Scientist: The target is a polymerase beta nucleotidyltransferase domain-containing protein from Lactobacillaceae.

Target sequence: MIYSIEEISRRIKPIAKKYQISAMYLYGSYARGDATEHSDIDLAYKREGSLVRGLLKMSSLKMDLEQVLEKDVDIVPLESFEEPIIQQRHPRYIKNVKVSEVPIYVA

Starting minibinder: SLKEIFKYLEKEEKELYYYLLIFHPGFVFKLIKIVEEEFEKVKSEEDVLELIKIVKEKFKDDPETFYIVLMAIIELVEERN

Computed backbone of the complex, before any changes:
Amino acid sequence: MIYSIEEISRRIKPIAKKYQISAMYLYGSYARGDATEHSDIDLAYKREGSLVRGLLKMSSLKMDLEQVLEKDVDIVPLESFEEPIIQQRHPRYIKNVKVSEVPIYVA
Amino acid sequence: SLKEIFKYLEKEEKELYYYLLIFHPGFVFKLIKIVEEEFEKVKSEEDVLELIKIVKEKFKDDPETFYIVLMAIIELVEERN
Repeated sequence: MIYSIEEISRRIKPIAKKYQISAMYLYGSYARGDATEHSDIDLAYKREGSLVRGLLKMSSLKMDLEQVLEKDVDIVPLESFEEPIIQQRHPRYIKNVKVSEVPIYVA
Repeated sequence: SLKEIFKYLEKEEKELYYYLLIFHPGFVFKLIKIVEEEFEKVKSEEDVLELIKIVKEKFKDDPETFYIVLMAIIELVEERN
């Protein structure tokens, strides 16, 4: 099954509220429109202001998202894409994420 | 304090931490599940220190695994307090 962006947004909304997340973005193959049935759903969440500040809460968030989406989910803090060392060493990857990312939740 | 050590480690290993999350998230989250399971057996400060000692020896040649596991242990300790 390949979800539409609208269906992903609908399913994740209660989870984003539970964790007090102010923004979530879709990136990767789903954001580009080239996902397959085997594609993971790649999500970035705004860490600042949220309850998801460490690895344990990220693990909980990942599990909750996988439950409502019934697919494998990769999550990362949105702020990680702004880290200077990551931008310095992986500039094309970060550029590609920024060009294609799609907001799917805004509080 | 543990919080000061955690801040120091995060600053020194920031690239590795974010790199693993961005490019190897499955590895990170599998490790966290293992640590959570083992931490259920931990009941005292002495148990925490023993766990850290075991982890340090077990992963002495694998700094990527060691730092993720150590960070997870510290977070678990902080949640109990």

Colleague: All structures and binding effects here are model predictions, and none is an experimental finding.

Scientist: The first round pairs F23L with L76V. Binder F23, on helix 1, rests against target H90 and Y93, while L76, on helix 4, meets target L56. Would the binder hold on more firmly with these substitutions?

Colleague: No, far less firmly, by prediction. No reliable bound structure emerges, so there are no new contacts to read. Both side chains shrink, which may loosen the packing, but this round cannot separate their effects.

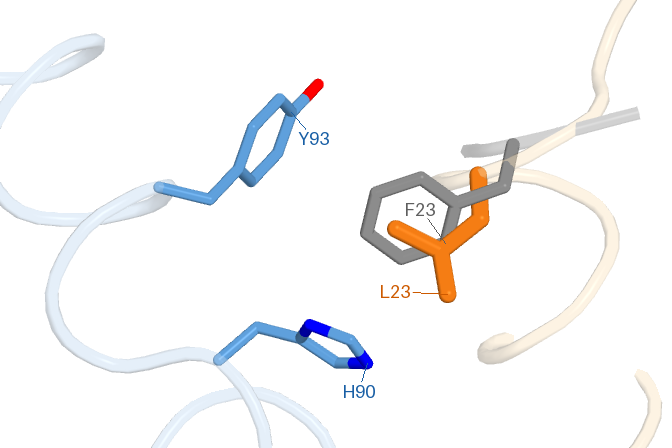
F23L beside target H90 and Y93, with the old side chain in gray, the new one in orange and target residues in blue. Dashes in these pictures mark polar contacts in a single prediction; the discussion ignores those that don't recur across predictions.

Scientist: Next come E15W, Y19Q and E75M. On helix 1, E15 touches target I85 and forms a salt bridge with R89, and Y19 touches H90. On helix 4, E75 lies against target G54, L55 and L56, hydrogen-bonding to the backbone of both leucines. Does this set damage the interface?

Colleague: Yes, predicted binding suffers, and the binder's placement becomes uncertain. Methionine cannot replace glutamate's backbone hydrogen bonds, and tryptophan cannot form a salt bridge. Either could matter, as could Y19Q.

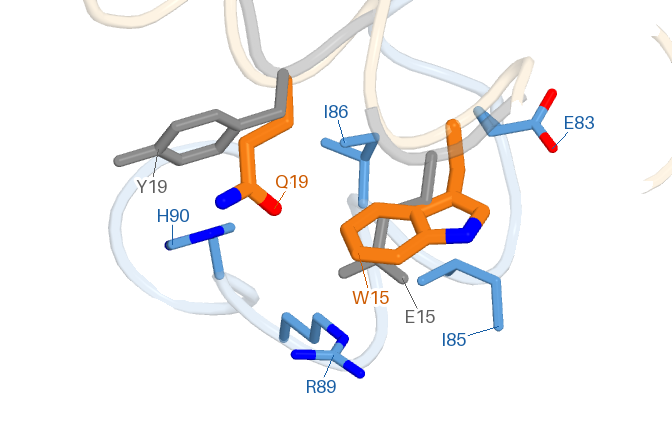
E15W and Y19Q near target I85, R89 and H90.

Scientist: What happens with F23L alone, replacing the ring that meets target H90 and Y93?

Colleague: Binding probably stays level in the model, so we keep the starting design. Leucine retains H90 but loses Y93. Binder Y19 picks up target I85, I86 and a hydrogen bond to H90, perhaps compensating, although the salt bridge to R89 disappears. This suggests the first round's loss comes from L76V or from the combination.

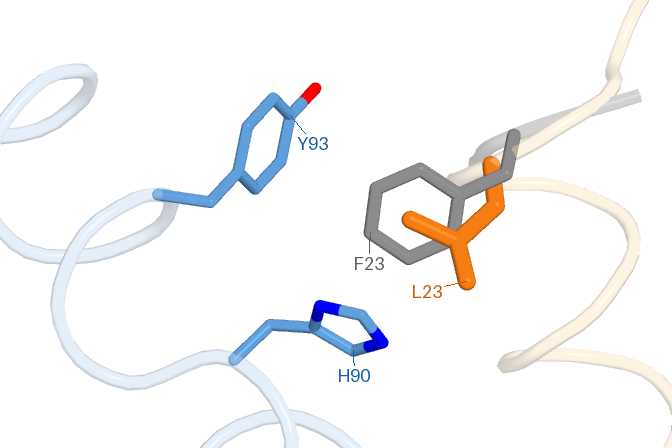
F23L on its own, with target H90 and Y93.

Scientist: Binder L21, on helix 1, packs against target L55 and M58. Does the L21N variant bind more tightly than the baseline?

Colleague: No, predicted binding is far weaker, with no dependable pose. Asparagine would put a polar amide between hydrophobic side chains, where it probably gives up water without finding hydrogen-bond partners.

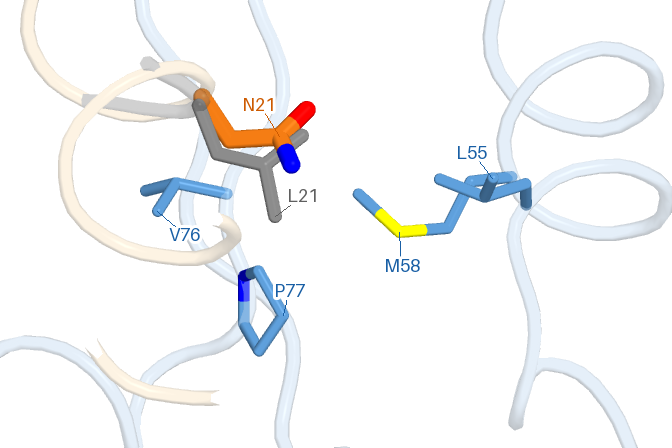
L21N among target L55, M58, V76 and P77.

Scientist: Take V28Q, E36D and L76M together. V28, on helix 2, only grazes target L55, while E36 on that helix and L76 on helix 4 both touch target L56. Would these give a firmer hold?

Colleague: No, a much weaker one is predicted, and the complex cannot be modelled with confidence. Added polarity at 28, shorter reach at 36 or a different shape at 76 could disturb the packing around those target leucines. Binder L76 changes in two large losses now, though never alone.

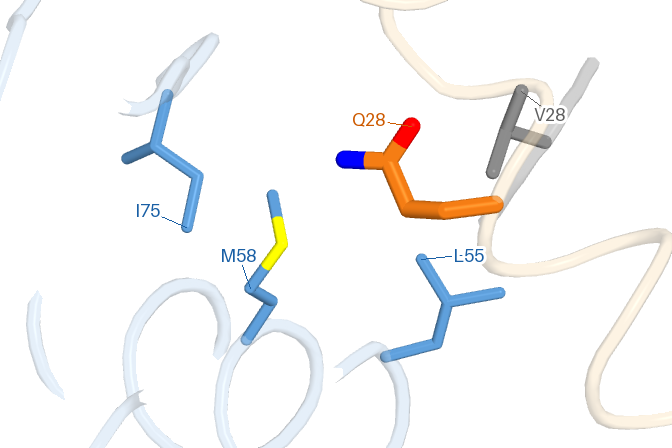
V28Q near target L55, M58 and I75.

Scientist: Binder I22, on helix 1, sits among target S80, F81, I86 and Y93. Can you tell me whether I22N harms the interface?

Colleague: No, binding is expected to hold, though without a gain to carry forward. Asparagine loses F81, still touches I86 and Y93, and hydrogen-bonds to S80 and Y93. Those hydroxyl partners may explain why an amide is tolerated here and not at binder position 21.

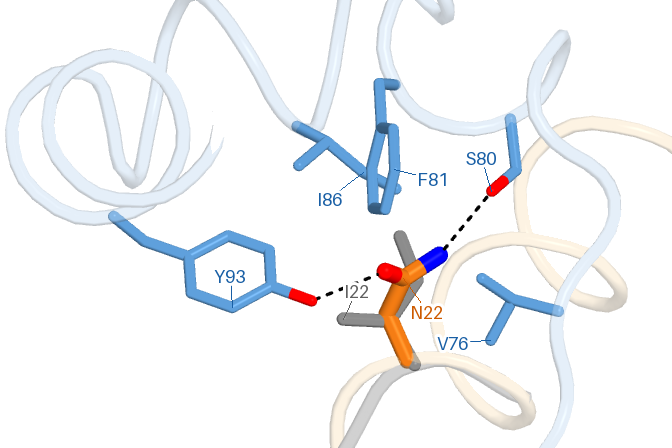
I22N with target S80, F81, I86 and Y93.

Scientist: What happens to binding with Y18W? The tyrosine, on helix 1, contacts target S80, E83 and I86.

Colleague: Predicted binding stays about level, and the baseline stands. Tryptophan keeps S80 and E83, trades I86 for P77 and hydrogen-bonds to E83. Meanwhile binder K14 and E15 lose their salt bridges, so the gains and losses may cancel.

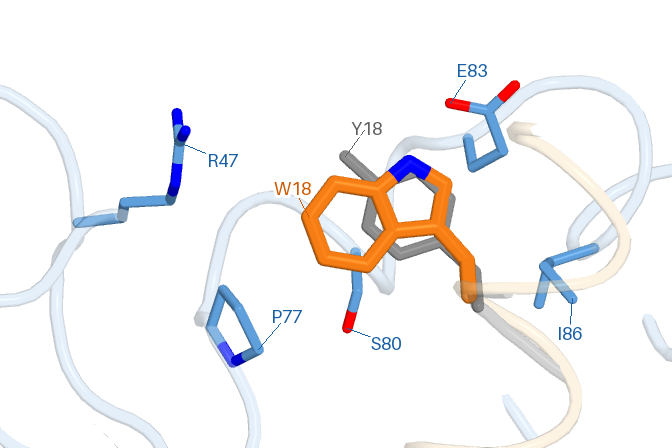
Y18W with target P77, S80, E83 and I86.

Scientist: Binder E79, on helix 4, just brushes target L56 and K57. Does E79L bind more tightly?

Colleague: No, computed binding is essentially unchanged, so glutamate stays. Leucine does settle against L56, but extra hydrophobic contact at what seems to be the rim apparently adds little.

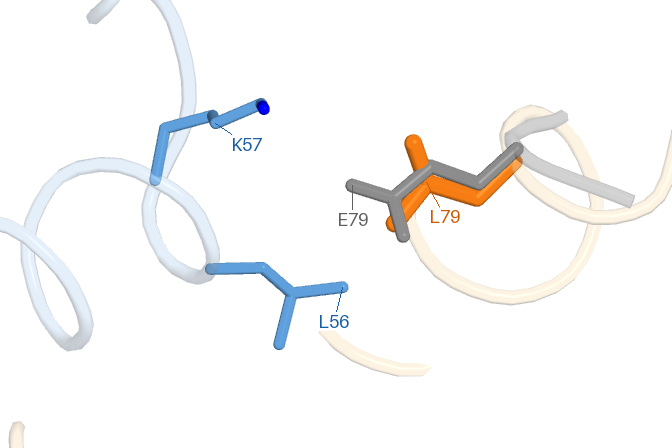
E79L beside target L56 and K57.

Scientist: Now K14G with F29Y. Binder K14, on helix 1, forms a salt bridge with target E83. F29, on helix 2, lies against target M58, S59, K62 and I75. Would the pair hold the target more firmly?

Colleague: Yes, more firmly in the prediction, and this becomes the baseline. Tyrosine keeps the contacts with M58, S59 and K62 and adds a hydrogen bond to the backbone of I75, in a target strand. Glycine hardly reaches E83, while binder L21 gains target V76. Satisfying a backbone group with the new hydroxyl is a plausible explanation, but neither substitution appears alone.

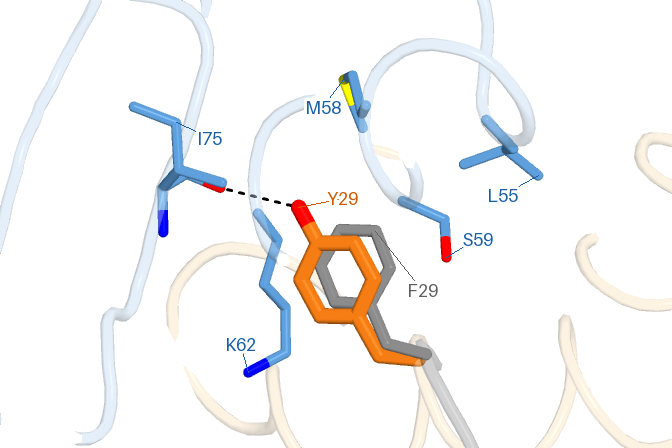
F29Y with target M58, S59, K62 and I75.

Scientist: Binder M71, on helix 4, makes only glancing contact with target L55. Does M71K damage the interface?

Colleague: No, it likely benefits binding in the model, and it joins the baseline. Lysine packs against L55, presumably using its hydrocarbon stem while the charged tip stays in water. A salt bridge also appears between binder E13 and target R47, so the gain may be partly indirect.

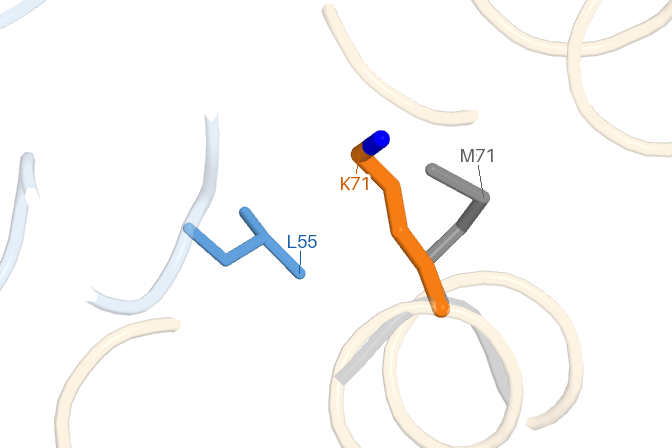
M71K next to target L55.

Scientist: In this baseline, binder L21 touches target M58, V76 and P77. What happens when it becomes lysine, L21K?

Colleague: Predicted binding deteriorates sharply, and no credible pose remains. Here the charge would probably be buried among nonpolar groups. Together with L21N, this suggests the site needs a hydrophobic side chain.

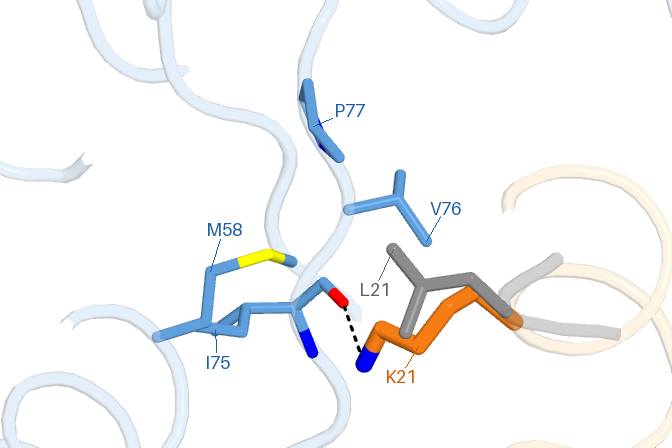
L21K among target M58, I75, V76 and P77.

Scientist: Binder Y19 now leans on target I86 and H90. Does the Y19E variant bind more tightly than the baseline?

Colleague: Yes, tighter binding is predicted, and we carry it forward. Glutamate keeps both contacts, hydrogen-bonds to H90 and forms a salt bridge with target R89. Binder E15 had lost its bridge to that arginine in the K14G and F29Y round, so E19 likely helps by supplying a new partner for the positive charge.

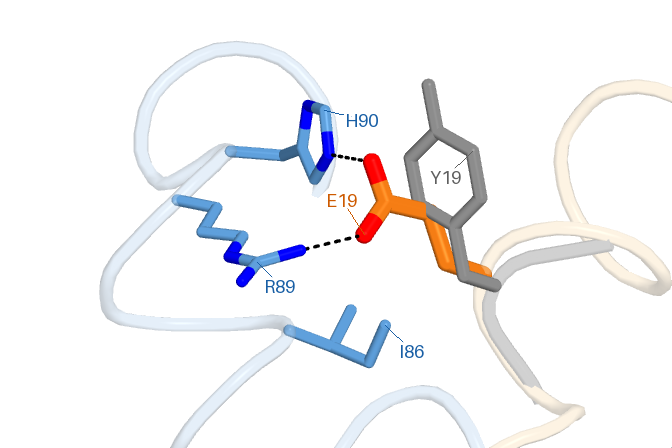
Y19E with target I86, R89 and H90.

Scientist: Binder E36 rests on target L56. Would E36Q give a firmer grip?

Colleague: No, the modelled grip is about as firm as before, so E36 remains. Glutamine has nearly the same shape and also rests on L56, suggesting that this contact does not depend on charge.

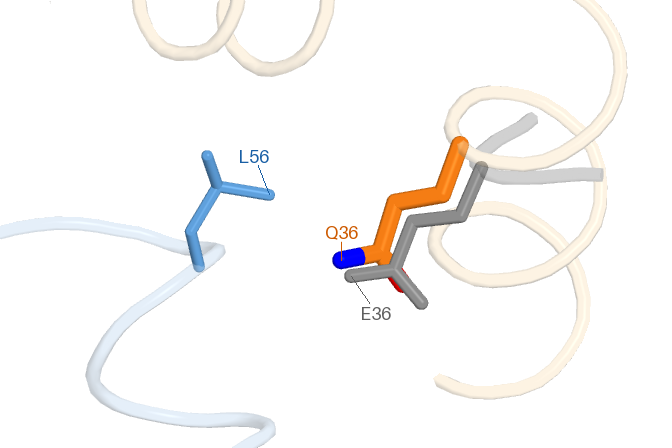
E36Q beside target L56.

Scientist: Back to binder F23, against target H90 and Y93. Does F23M hurt the interface?

Colleague: No, predicted binding holds, and the baseline is unchanged. Flexible methionine reaches both target rings. Since leucine is also tolerated, a nonpolar side chain seems sufficient here, aromatic or not.

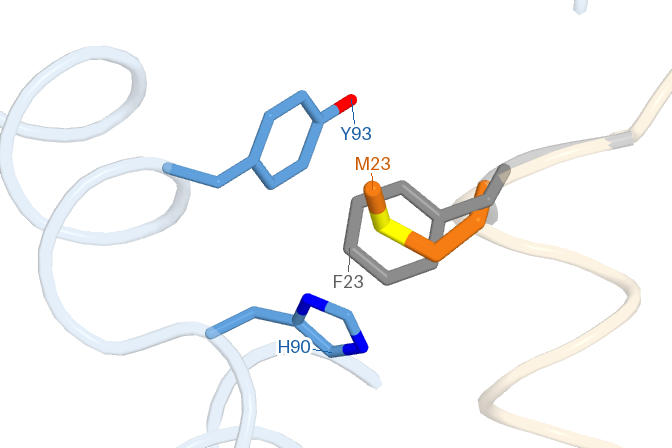
F23M against target H90 and Y93.

Scientist: Binder Y18 now hydrogen-bonds to target R47 and touches P77, S80, E83 and I86. I32, on helix 2, touches target L55. What happens with Y18R and I32L together?

Colleague: Binding probably deteriorates, according to the model, so neither is kept. Arginine forms a salt bridge with E83 and retains I86, but gives up R47, P77 and S80. Leucine still meets L55, while binder E79 loses the contact it had by then made with target L56. A salt bridge may be poor compensation for the ring's broad contact, though I32L could contribute too.

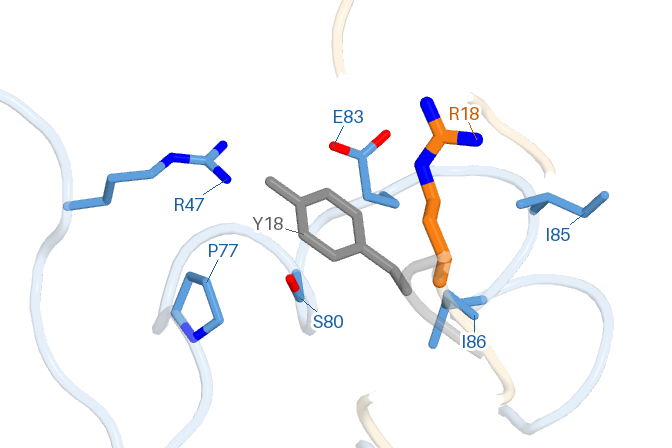
Y18R with target R47, P77, S80, E83 and I86.

Scientist: Consider I22V, F23M and A72T. Binder I22 contacts target S80, F81, I86 and Y93, F23 contacts H90 and Y93, and A72, on helix 4, is barely within reach of L55. Does this variant bind more tightly?

Colleague: Yes, it is predicted to, and all three enter the baseline. Valine lets go of Y93 but keeps the other partners, methionine covers H90 and Y93, and threonine only skims L55 and L56. Binder I32 also gains target S59. F23M alone is neutral, which points to the other substitutions or the combination, but the contacts offer no clear explanation.

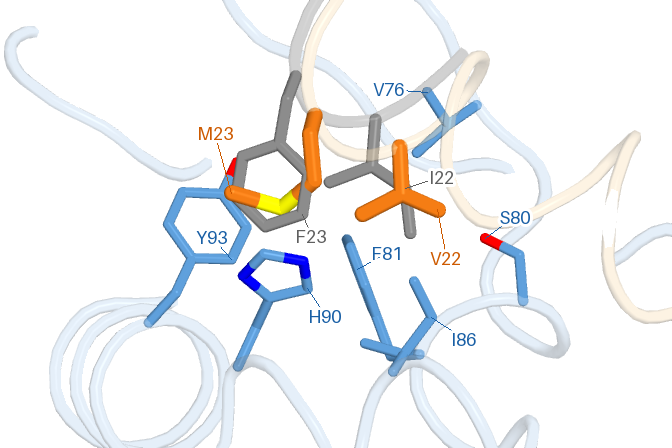
I22V and F23M with target S80, F81, I86, H90 and Y93.

Scientist: Binder K33, on helix 2, lightly touches target S59 and M63. Would K33D make the hold firmer?

Colleague: No, it is expected to be about as firm, and lysine stays. Aspartate only brushes S59, and binder I32 loses its contact with that serine. Position 33 seems too peripheral for the charge reversal to matter much.

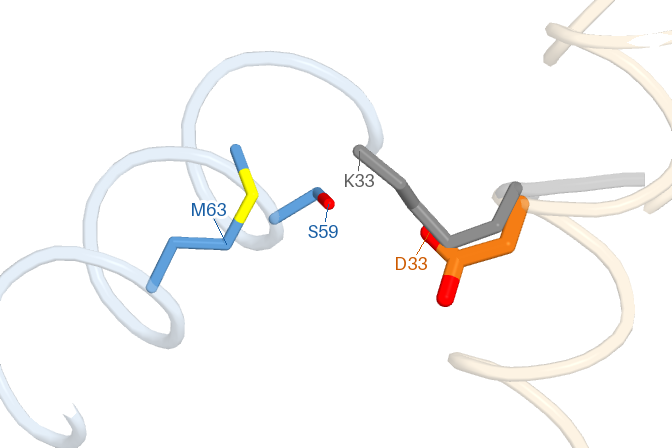
K33D near target S59 and M63.

Scientist: Which design comes out best overall?

Colleague: The one carrying K14G, Y19E, I22V, F23M, F29Y, M71K and A72T. It is predicted to bind far better than the start, with a confidently modelled interface.

Its sequence is: SLKEIFKYLEKEEGELYYELLVMHPGFVYKLIKIVEEEFEKVKSEEDVLELIKIVKEKFKDDPETFYIVLKTIIELVEERN

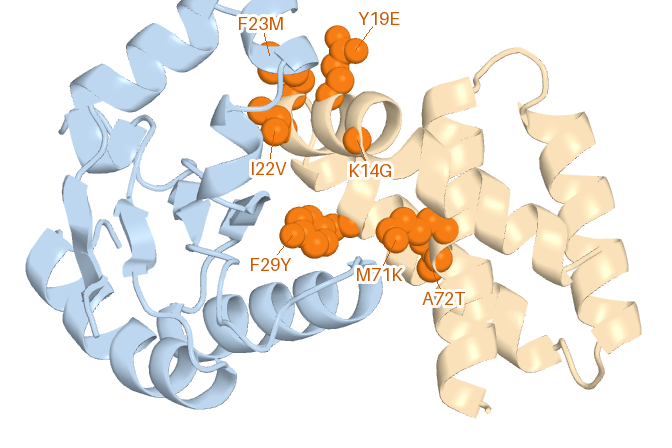
The final complex, with the target in pale blue, the binder in pale orange and the side chains that differ from the start as orange spheres.

Scientist: So what does this target want from a binder?

Colleague: The predictions favor a hydrophobic center with well-placed polar partners around it. On binder helix 1, that means leucine at 21 against target M58, V76 and P77, an aromatic ring at 18, and glutamate at 19 for target R89 and H90. Position 22 accepts valine, isoleucine or a hydrogen-bonding asparagine, and 23 accepts several nonpolar side chains.

On helix 2, the favored design has tyrosine at 29, bonding to the backbone of target I75. Target L55 and L56 are surrounded by binder residues including I32, K71, E75 and L76. Lysine at 71 helps on its own in the model. Keeping E75, with its backbone hydrogen bonds, and L76 is prudent, although the evidence for both comes from combined substitutions.

The clearest thing to avoid is a polar or charged residue at 21, and arginine at 18 is suspect. The single substitutions at 33, 36 and 79 bring no predicted gain.